Recognition of an RxLR effector by a helical minibinder

The target was an RxLR effector protein from the Patescibacteria group, or possibly one domain of it. Its site combined helices rich in aromatic side chains with neighbouring loops and flanking basic residues.

Target sequence: MKLGDFARKHKTLFWSTNAYDQLDERAVVEAVLNYGDWETVKELFSIIGIKRTAEVFREWTRPELSRTNYYPKITHYFRLYFDRYAH

Starting minibinder, 91 residues: DEELEERTVERFLDAGADIMLRGQRLLRSRGENWDEDVRELRREAVELIREALDFLSGGPVSARNREEIIEIIRDVISYMRDVRAELRRRQ

Computed backbone of the complex, before any changes:
Amino acid sequence: MKLGDFARKHKTLFWSTNAYDQLDERAVVEAVLNYGDWETVKELFSIIGIKRTAEVFREWTRPELSRTNYYPKITHYFRLYFDRYAH
Amino acid sequence: DEELEERTVERFLDAGADIMLRGQRLLRSRGENWDEDVRELRREAVELIREALDFLSGGPVSARNREEIIEIIRDVISYMRDVRAELRRRQ
């Protein structure tokens, strides 16, 4: 399944666009981790892999960025999660 | 024995992720069953914390896994406090 097909399946998470095939991995990971349920997160892992998801997440939550699009306590928890699963 | 410990930590991590994402949905939407959903989420969070503490007290746990379980417990407690505070503010 391609990311566009996944986004189309879960279009309520991507309410700001109808151009699902143009969504990049960053937009998809952000939406899923902020607004998805756990089953949707696991589905994302099966599509792009936990390691790739962690890479995208870590790039967007680096401390040197003045602002991130993730809720701080969710960010802290997923950092813990990915540190275990995605080395 | 070591595999059981690893799988148990992973179960706790997965359960915590589920709890946090369900909390986010409750904060975003006002479904018909909000009160019941909040009570169930709290019940599950308390149960996860109790299971994790019981696991730590029930036998030897590696230092790495002990530290990680303690972090899971702290994060769940901290997050559930935020959820309760926000829901009270909205009342």
């Amino acid at each position: 399944m391609k990311l566009g097909d996944f986004a189309r399946k879960h279009k309520t998470l991507f309410w700001s666009t109808n151009a699902y095939d143009q969504l990049d991995e960053r937009a998809v990971v952000e939406a899923v981790l902020n607004y998805g349920d756990w089953e949707t997160v696991k589905e994302l892992f099966s599509i792009i892999g936990i390691k790739r998801t962690a890479e995208v997440f870590r790039e967007w939550t680096r401390p040197e960025l003045s602002r991130t699009n993730y809720y701080p306590k969710i960010t802290h928890y997923f950092r813990l999660y990915f540190d275990r699963y995605a080395h | 024995d070591e595999e059981l410990e690893e799988r148990t930590v992973e179960r706790f991590l997965d359960a915590g992720a589920d709890i946090m994402l369900r909390g986010q949905r409750l904060l975003r939407s006002r479904g018909e069953n909000w009160d019941e959903d909040v009570r169930e989420l709290r019940r599950e969070a308390v149960e996860l914390i109790r299971e994790a503490l019981d696991f730590l007290s029930g036998g030897p746990v590696s230092a790495r896994n002990r530290e990680e379980i303690i972090e899971i417990i702290r994060d769940v407690i901290s997050y559930m406090r935020d959820v309760r505070a926000e829901l009270r503010r909205r009342q």

The binder's first helix ran from target R84 and Y85, past target W38 and Y77, to target N34 and Y35, while its third helix lay along target K73, H76 and L80. All structures and outcomes here were computed, with no affinity measurement behind them. Residues below belong to the binder unless assigned to the target.

Round 1 tried E71Q, at a third-helix glutamate resting on target L80. The substitution was predicted to be tolerated, and the starting design remained the running best. Glutamine kept that contact and added a hydrogen bond to target H76, without evident benefit.

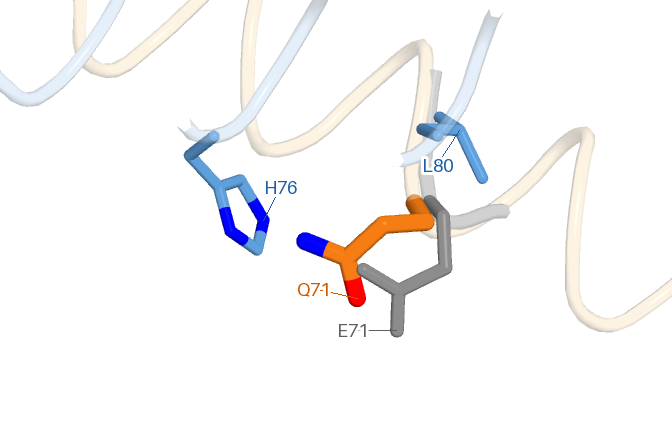
E71Q beside target H76 and L80, with the old side chain gray, the new one orange and target residues blue. These views use one predicted model apiece and draw its polar contacts as dashes; a bond that most other predictions lack is treated as absent in the text.

Round 2 combined L13M+D18L+R64Q. L13 touched target Y77, L80, Y81 and R84, D18 lay on target W38, and R64 sat near the like charge of target R84. The prediction was essentially unchanged. Methionine reached target Y85 and the charge repulsion disappeared, but D14 lost its hydrogen bond to target Y81 and E68 its salt bridge to target R84, so gains and losses may have cancelled.

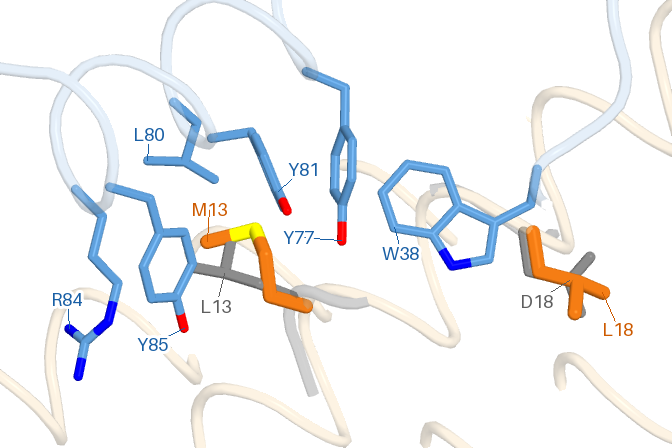
L13M+D18L with target W38, Y77, L80, Y81, R84 and Y85.

In round 3, D18N neutralised the first-helix aspartate lying against target W38. It came out level in the prediction. Asparagine made the same contact, suggesting that the charge mattered little.

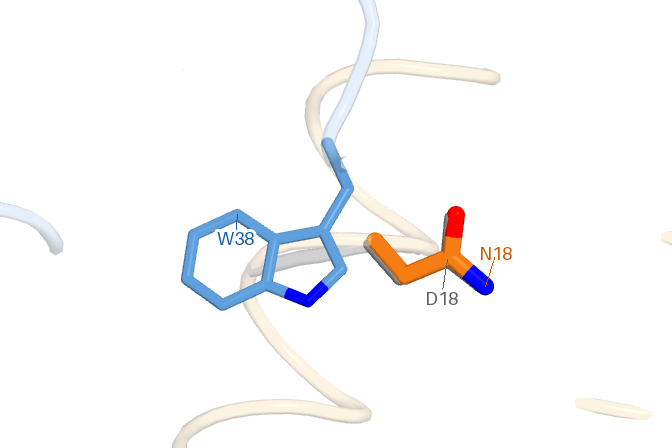
D18N beside target W38.

Round 4 introduced V9L+L21R+E68L. V9 touched target R84, E68 formed a salt bridge with it, and L21 sat against target W38 and F78. The set was predicted to diminish binding. R21 hydrogen-bonded to the backbone of target V32, L33, N34 and G36, while L68 exchanged the salt bridge for contact with target L80. Burying a charge at position 21 may have cost more than those bonds repaid, though no substitution was isolated.

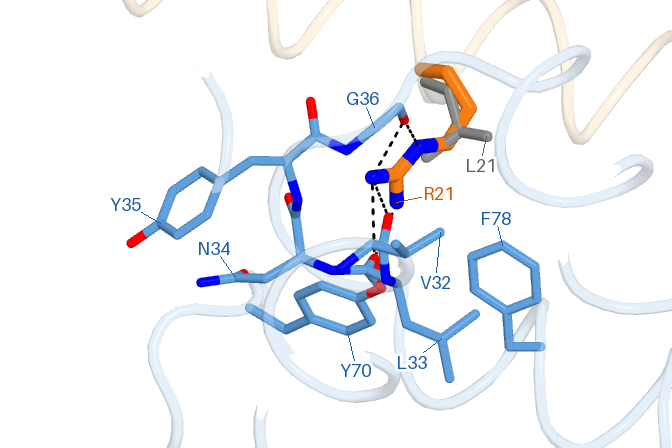
L21R among target V32 through G36, Y70 and F78.

Round 5 tested A17L+M20W+R64I. A17 lay against target W38 and Y77, M20 against target I74 and Y77, and R64 near target R84. This design fell far behind in the prediction. It could not be placed reliably on the target, so crowding by the two enlarged first-helix side chains remained only a conjecture.

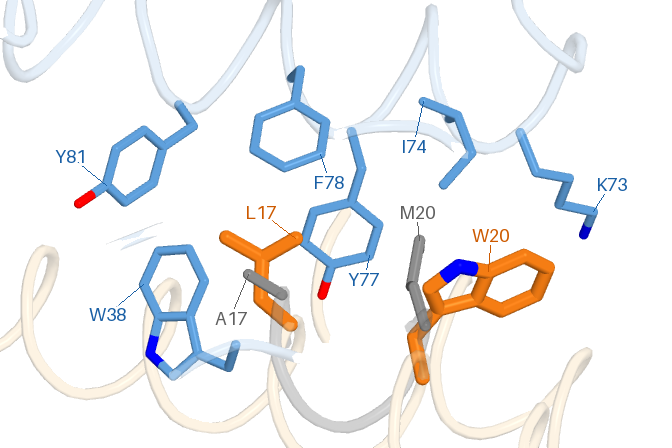
A17L+M20W with target W38, K73, I74, Y77, F78 and Y81.

In round 6, Y79F removed the hydroxyl from a third-helix tyrosine touching target I74. It was predicted to be advantageous and became the running best. The ring now met target Y71 and K73, and new hydrogen bonds joined the A17 backbone to target Y77 and Q24 to the backbone of target L33. The less polar ring may have let both helices settle differently.

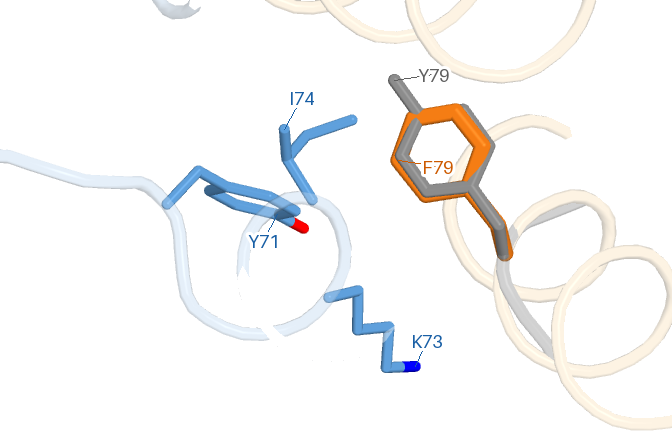
Y79F beside target Y71, K73 and I74.

Round 7 added A17V+R28S+D82G to that design. A17 adjoined target W38, Y77 and F78, R28 bonded to the backbone of target N34 and lay on target Y35, and D82 paired with target K73. The combination was predicted to be severely damaging. Valine contacted the surrounding aromatics, but serine and glycine made no lasting contact. Lost polar anchors, crowding by valine or a helix loosened by glycine could each have contributed.

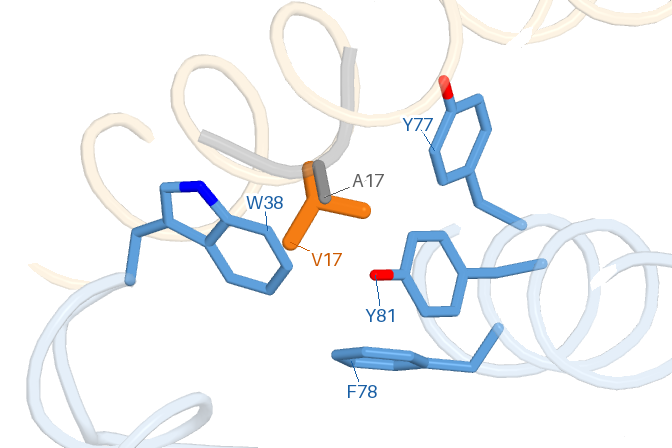
A17V among target W38, Y77, F78 and Y81.

Round 8 brought E10M+D18E+E68A. E10 touched target Y85, D18 touched target W38, and E68 lay on target L80 while pairing with target R84. Predicted binding held steady. E18 kept its predecessor's contact and alanine only grazed target R84, but methionine spanned target R84 and Y85, perhaps compensating for the missing salt bridge.

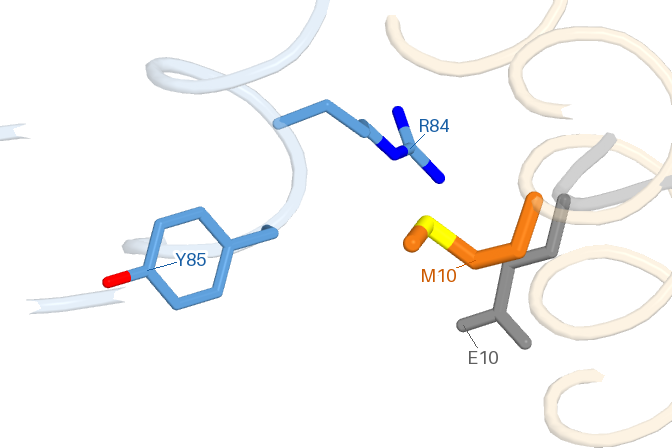
E10M beside target R84 and Y85.

Round 9 tried E10N+E71Q+D75E. E10 rested on target Y85 and E71 on target L80, while D75 bonded to target H76 and touched target Y77. The set came out ahead in the prediction and joined Y79F in the running best. N10 hydrogen-bonded to target R84 and, through its backbone, to target Y85, whereas E75 lost the bond to target H76. Since E71Q alone had been neutral earlier, the other substitutions or the combination probably supplied the gain.

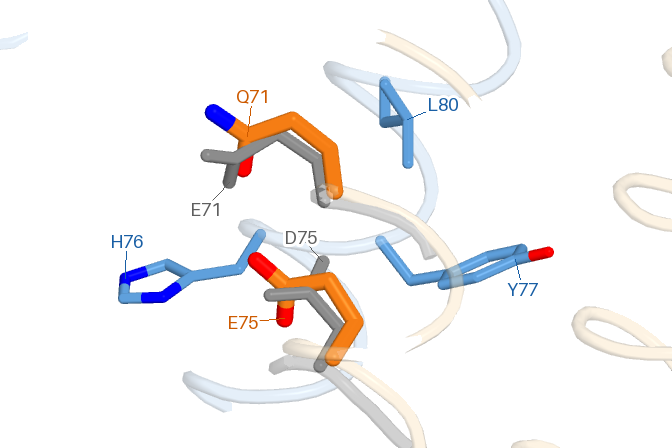
E71Q+D75E with target H76, Y77 and L80.

In round 10, D14S shortened a first-helix residue that touched target W38 and hydrogen-bonded to target Y81 and Y85. It was predicted to diminish binding. Serine retained the tryptophan contact but neither bond, probably lacking the carboxylate's reach toward the tyrosine hydroxyls.

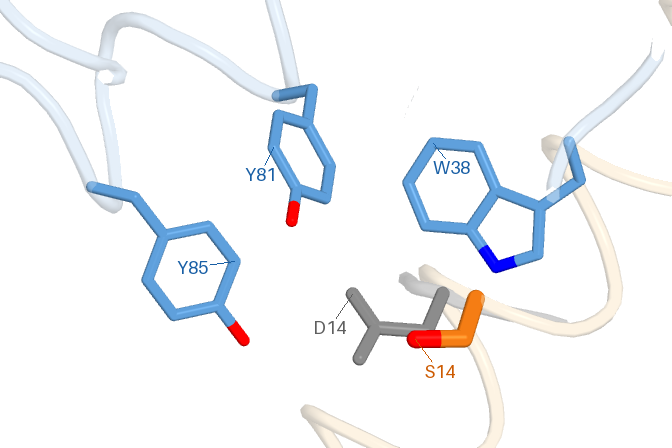
D14S beside target W38, Y81 and Y85.

Round 11 made L21W, enlarging the leucine seated against target W38 and F78. The variant came out far behind in the prediction. Tryptophan additionally reached target L33, G36, D37, V41 and Y70, but D14, A17 and Q24 each lost packing against a target aromatic. The bulky ring probably displaced its own helix.

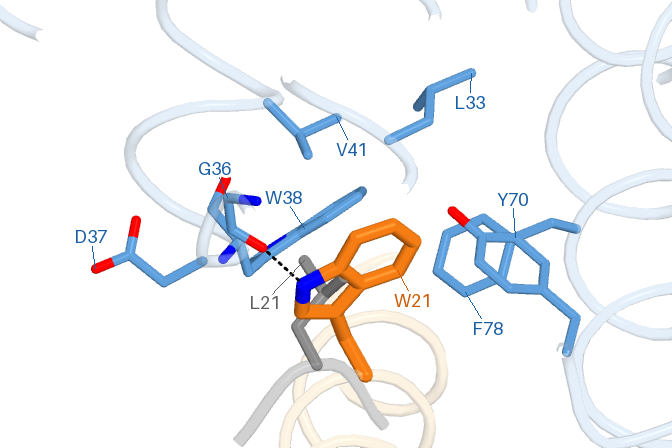
L21W among target L33, G36, D37, W38, V41, Y70 and F78.

Round 12 combined D14M+R28M+E68Y. D14 bonded to target Y81 and Y85, R28 to the backbone of target N34, and E68 paired with target R84. Predicted binding dropped sharply. The methionines still touched target W38 and Y35, and tyrosine bonded to target D83, but this apparently could not replace the original polar links, all of which were gone.

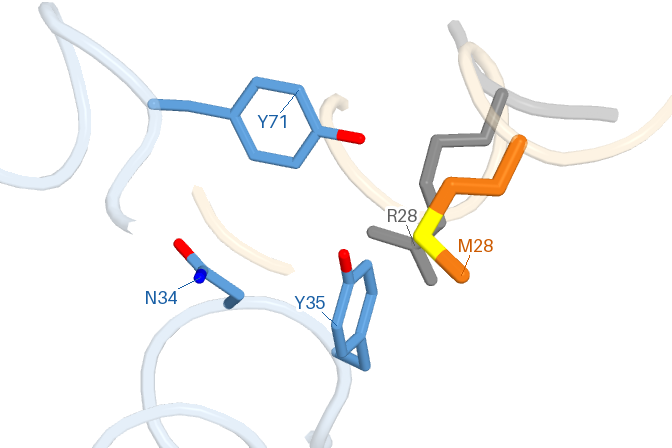
R28M beside target N34, Y35 and Y71.

Round 13 tested L53E, at a second-helix position with no persistent target contact. It was predicted to be tolerated but was not carried forward. Glutamate also stayed clear of the target, which probably explained the indifference.

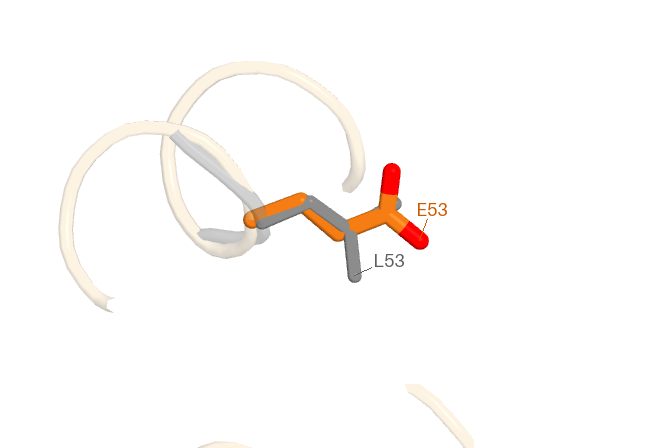
L53E, with no target residue near enough to be drawn.

Round 14 introduced D18N+R28K+Q71Y. D18 touched target W38, R28 engaged target N34, Y35 and Y71, and Q71 rested on target L80. The set was predicted to diminish binding greatly. Lysine still bonded to target N34 but lost target Y71, while the new tyrosine bonded to the backbone of target H76. D18N had been neutral earlier, pointing to the other two, although the contacts hardly explained so large a loss.

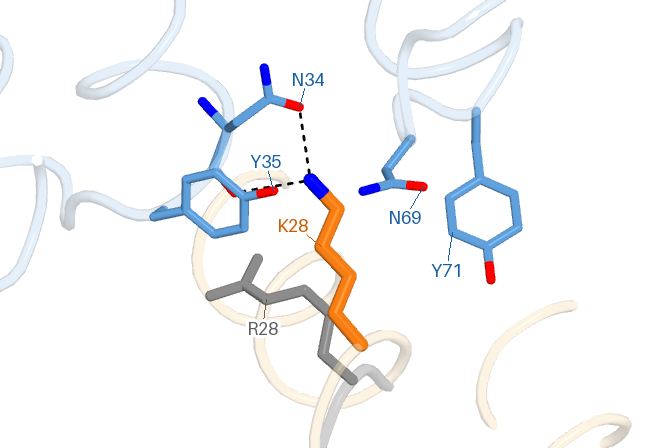
R28K with target N34, Y35, N69 and Y71.

Round 15 tried D14E+L21V+Q24W. D14 bonded to target Y81 and Y85, L21 sat on target W38 and F78, and Q24 touched target Y71. In the prediction, this design trailed by a wide margin. Glutamate bonded to target W38 and Y81, and tryptophan reached target N34 and I74, but valine touched only target D37. Losing the leucine's aromatic contacts was one plausible cause.

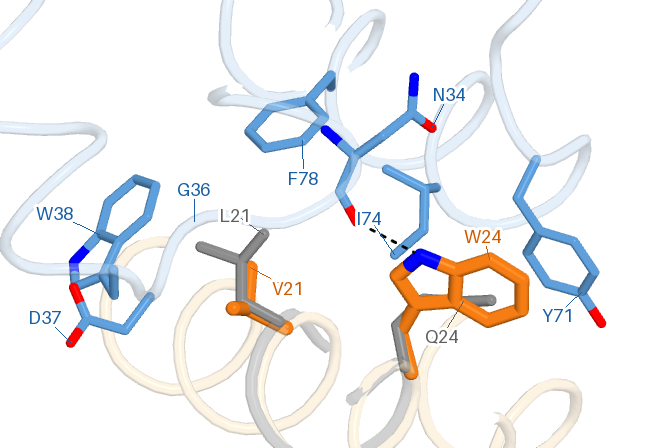
L21V+Q24W with target N34, D37, W38, Y71, I74 and F78.

In round 16, E68L alone replaced the third-helix glutamate paired with target R84. It was predicted to be damaging. Leucine touched the arginine without balancing its charge, and L13 lost contact with target L80. Because alanine had been tolerated here in a different combination, leucine's bulk may have mattered alongside the lost salt bridge.

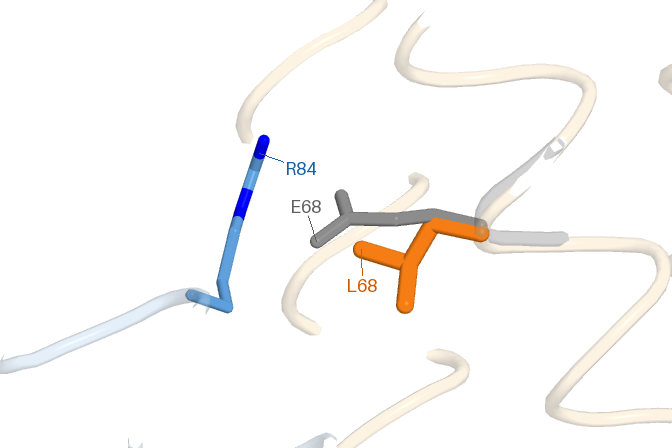
E68L beside target R84.

Round 17 made D18S+M20F+R25K. D18 touched target W38, M20 lay on target K73 and Y77, and R25 bonded to the backbone of target Y35. The design tied with the running best in the prediction and was not kept. Serine and phenylalanine preserved the old contacts, while lysine held none, suggesting that the R25 bond was dispensable here.

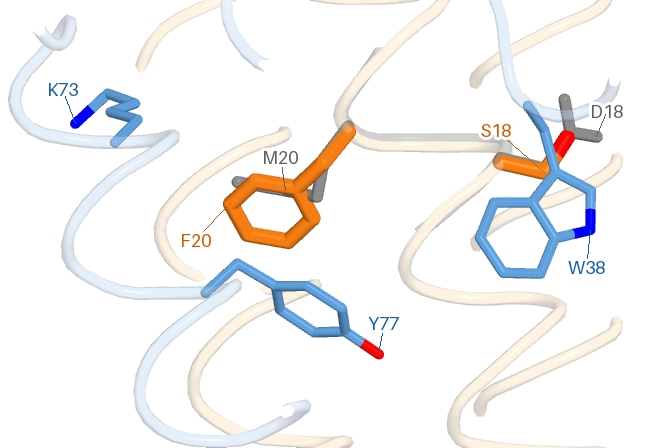
D18S+M20F with target W38, K73 and Y77.

In round 18, R28F replaced the first-helix arginine that bonded to the backbone of target N34 and lay against target Y35 and Y71. It came out behind in the prediction. Phenylalanine kept only target Y71. Arginine probably suited this spot because its flat, charged tip can donate hydrogen bonds while lying against aromatic rings.

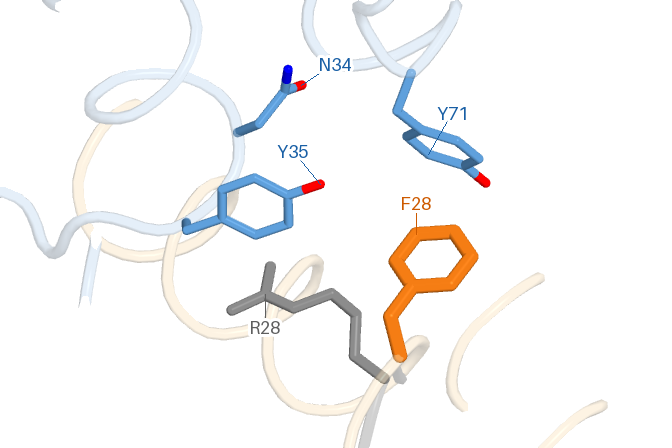
R28F beside target N34, Y35 and Y71.

The best design overall was that of round 9, carrying E10N+E71Q+D75E+Y79F. It came out far ahead of the start in the prediction, with a confidently modelled interface.

Final sequence: DEELEERTVNRFLDAGADIMLRGQRLLRSRGENWDEDVRELRREAVELIREALDFLSGGPVSARNREEIIQIIREVISFMRDVRAELRRRQ

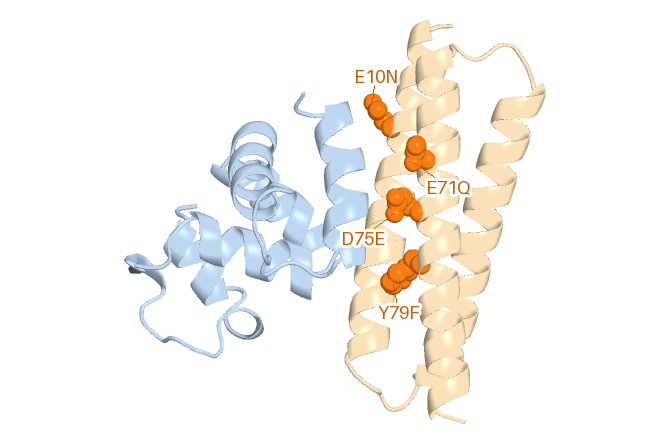
The final complex, with the target pale blue, the binder pale orange and side chains differing from the start as orange spheres.

The predictions favored a first helix presenting modest nonpolar side chains, L13, A17 and L21, to the aromatic surface of target W38, Y77, F78 and Y81. Around these they favored polar anchors: aspartate at 14 for target Y81 and Y85, arginine at 28 for target N34, Y35 and Y71, and glutamate at 68 for target R84. Phenylalanine was preferred to tyrosine at 79. N10, Q71 and E75 were supported only as a group, and the evidence for keeping A17 small and D82 paired with target K73 also came from combinations. Positions 18 and 53 appeared permissive. The changes to avoid, by these predictions, were tryptophan at 21, combinations that enlarged 17 or put arginine or valine at 21, and exchanges of the polar anchors for nonpolar contact.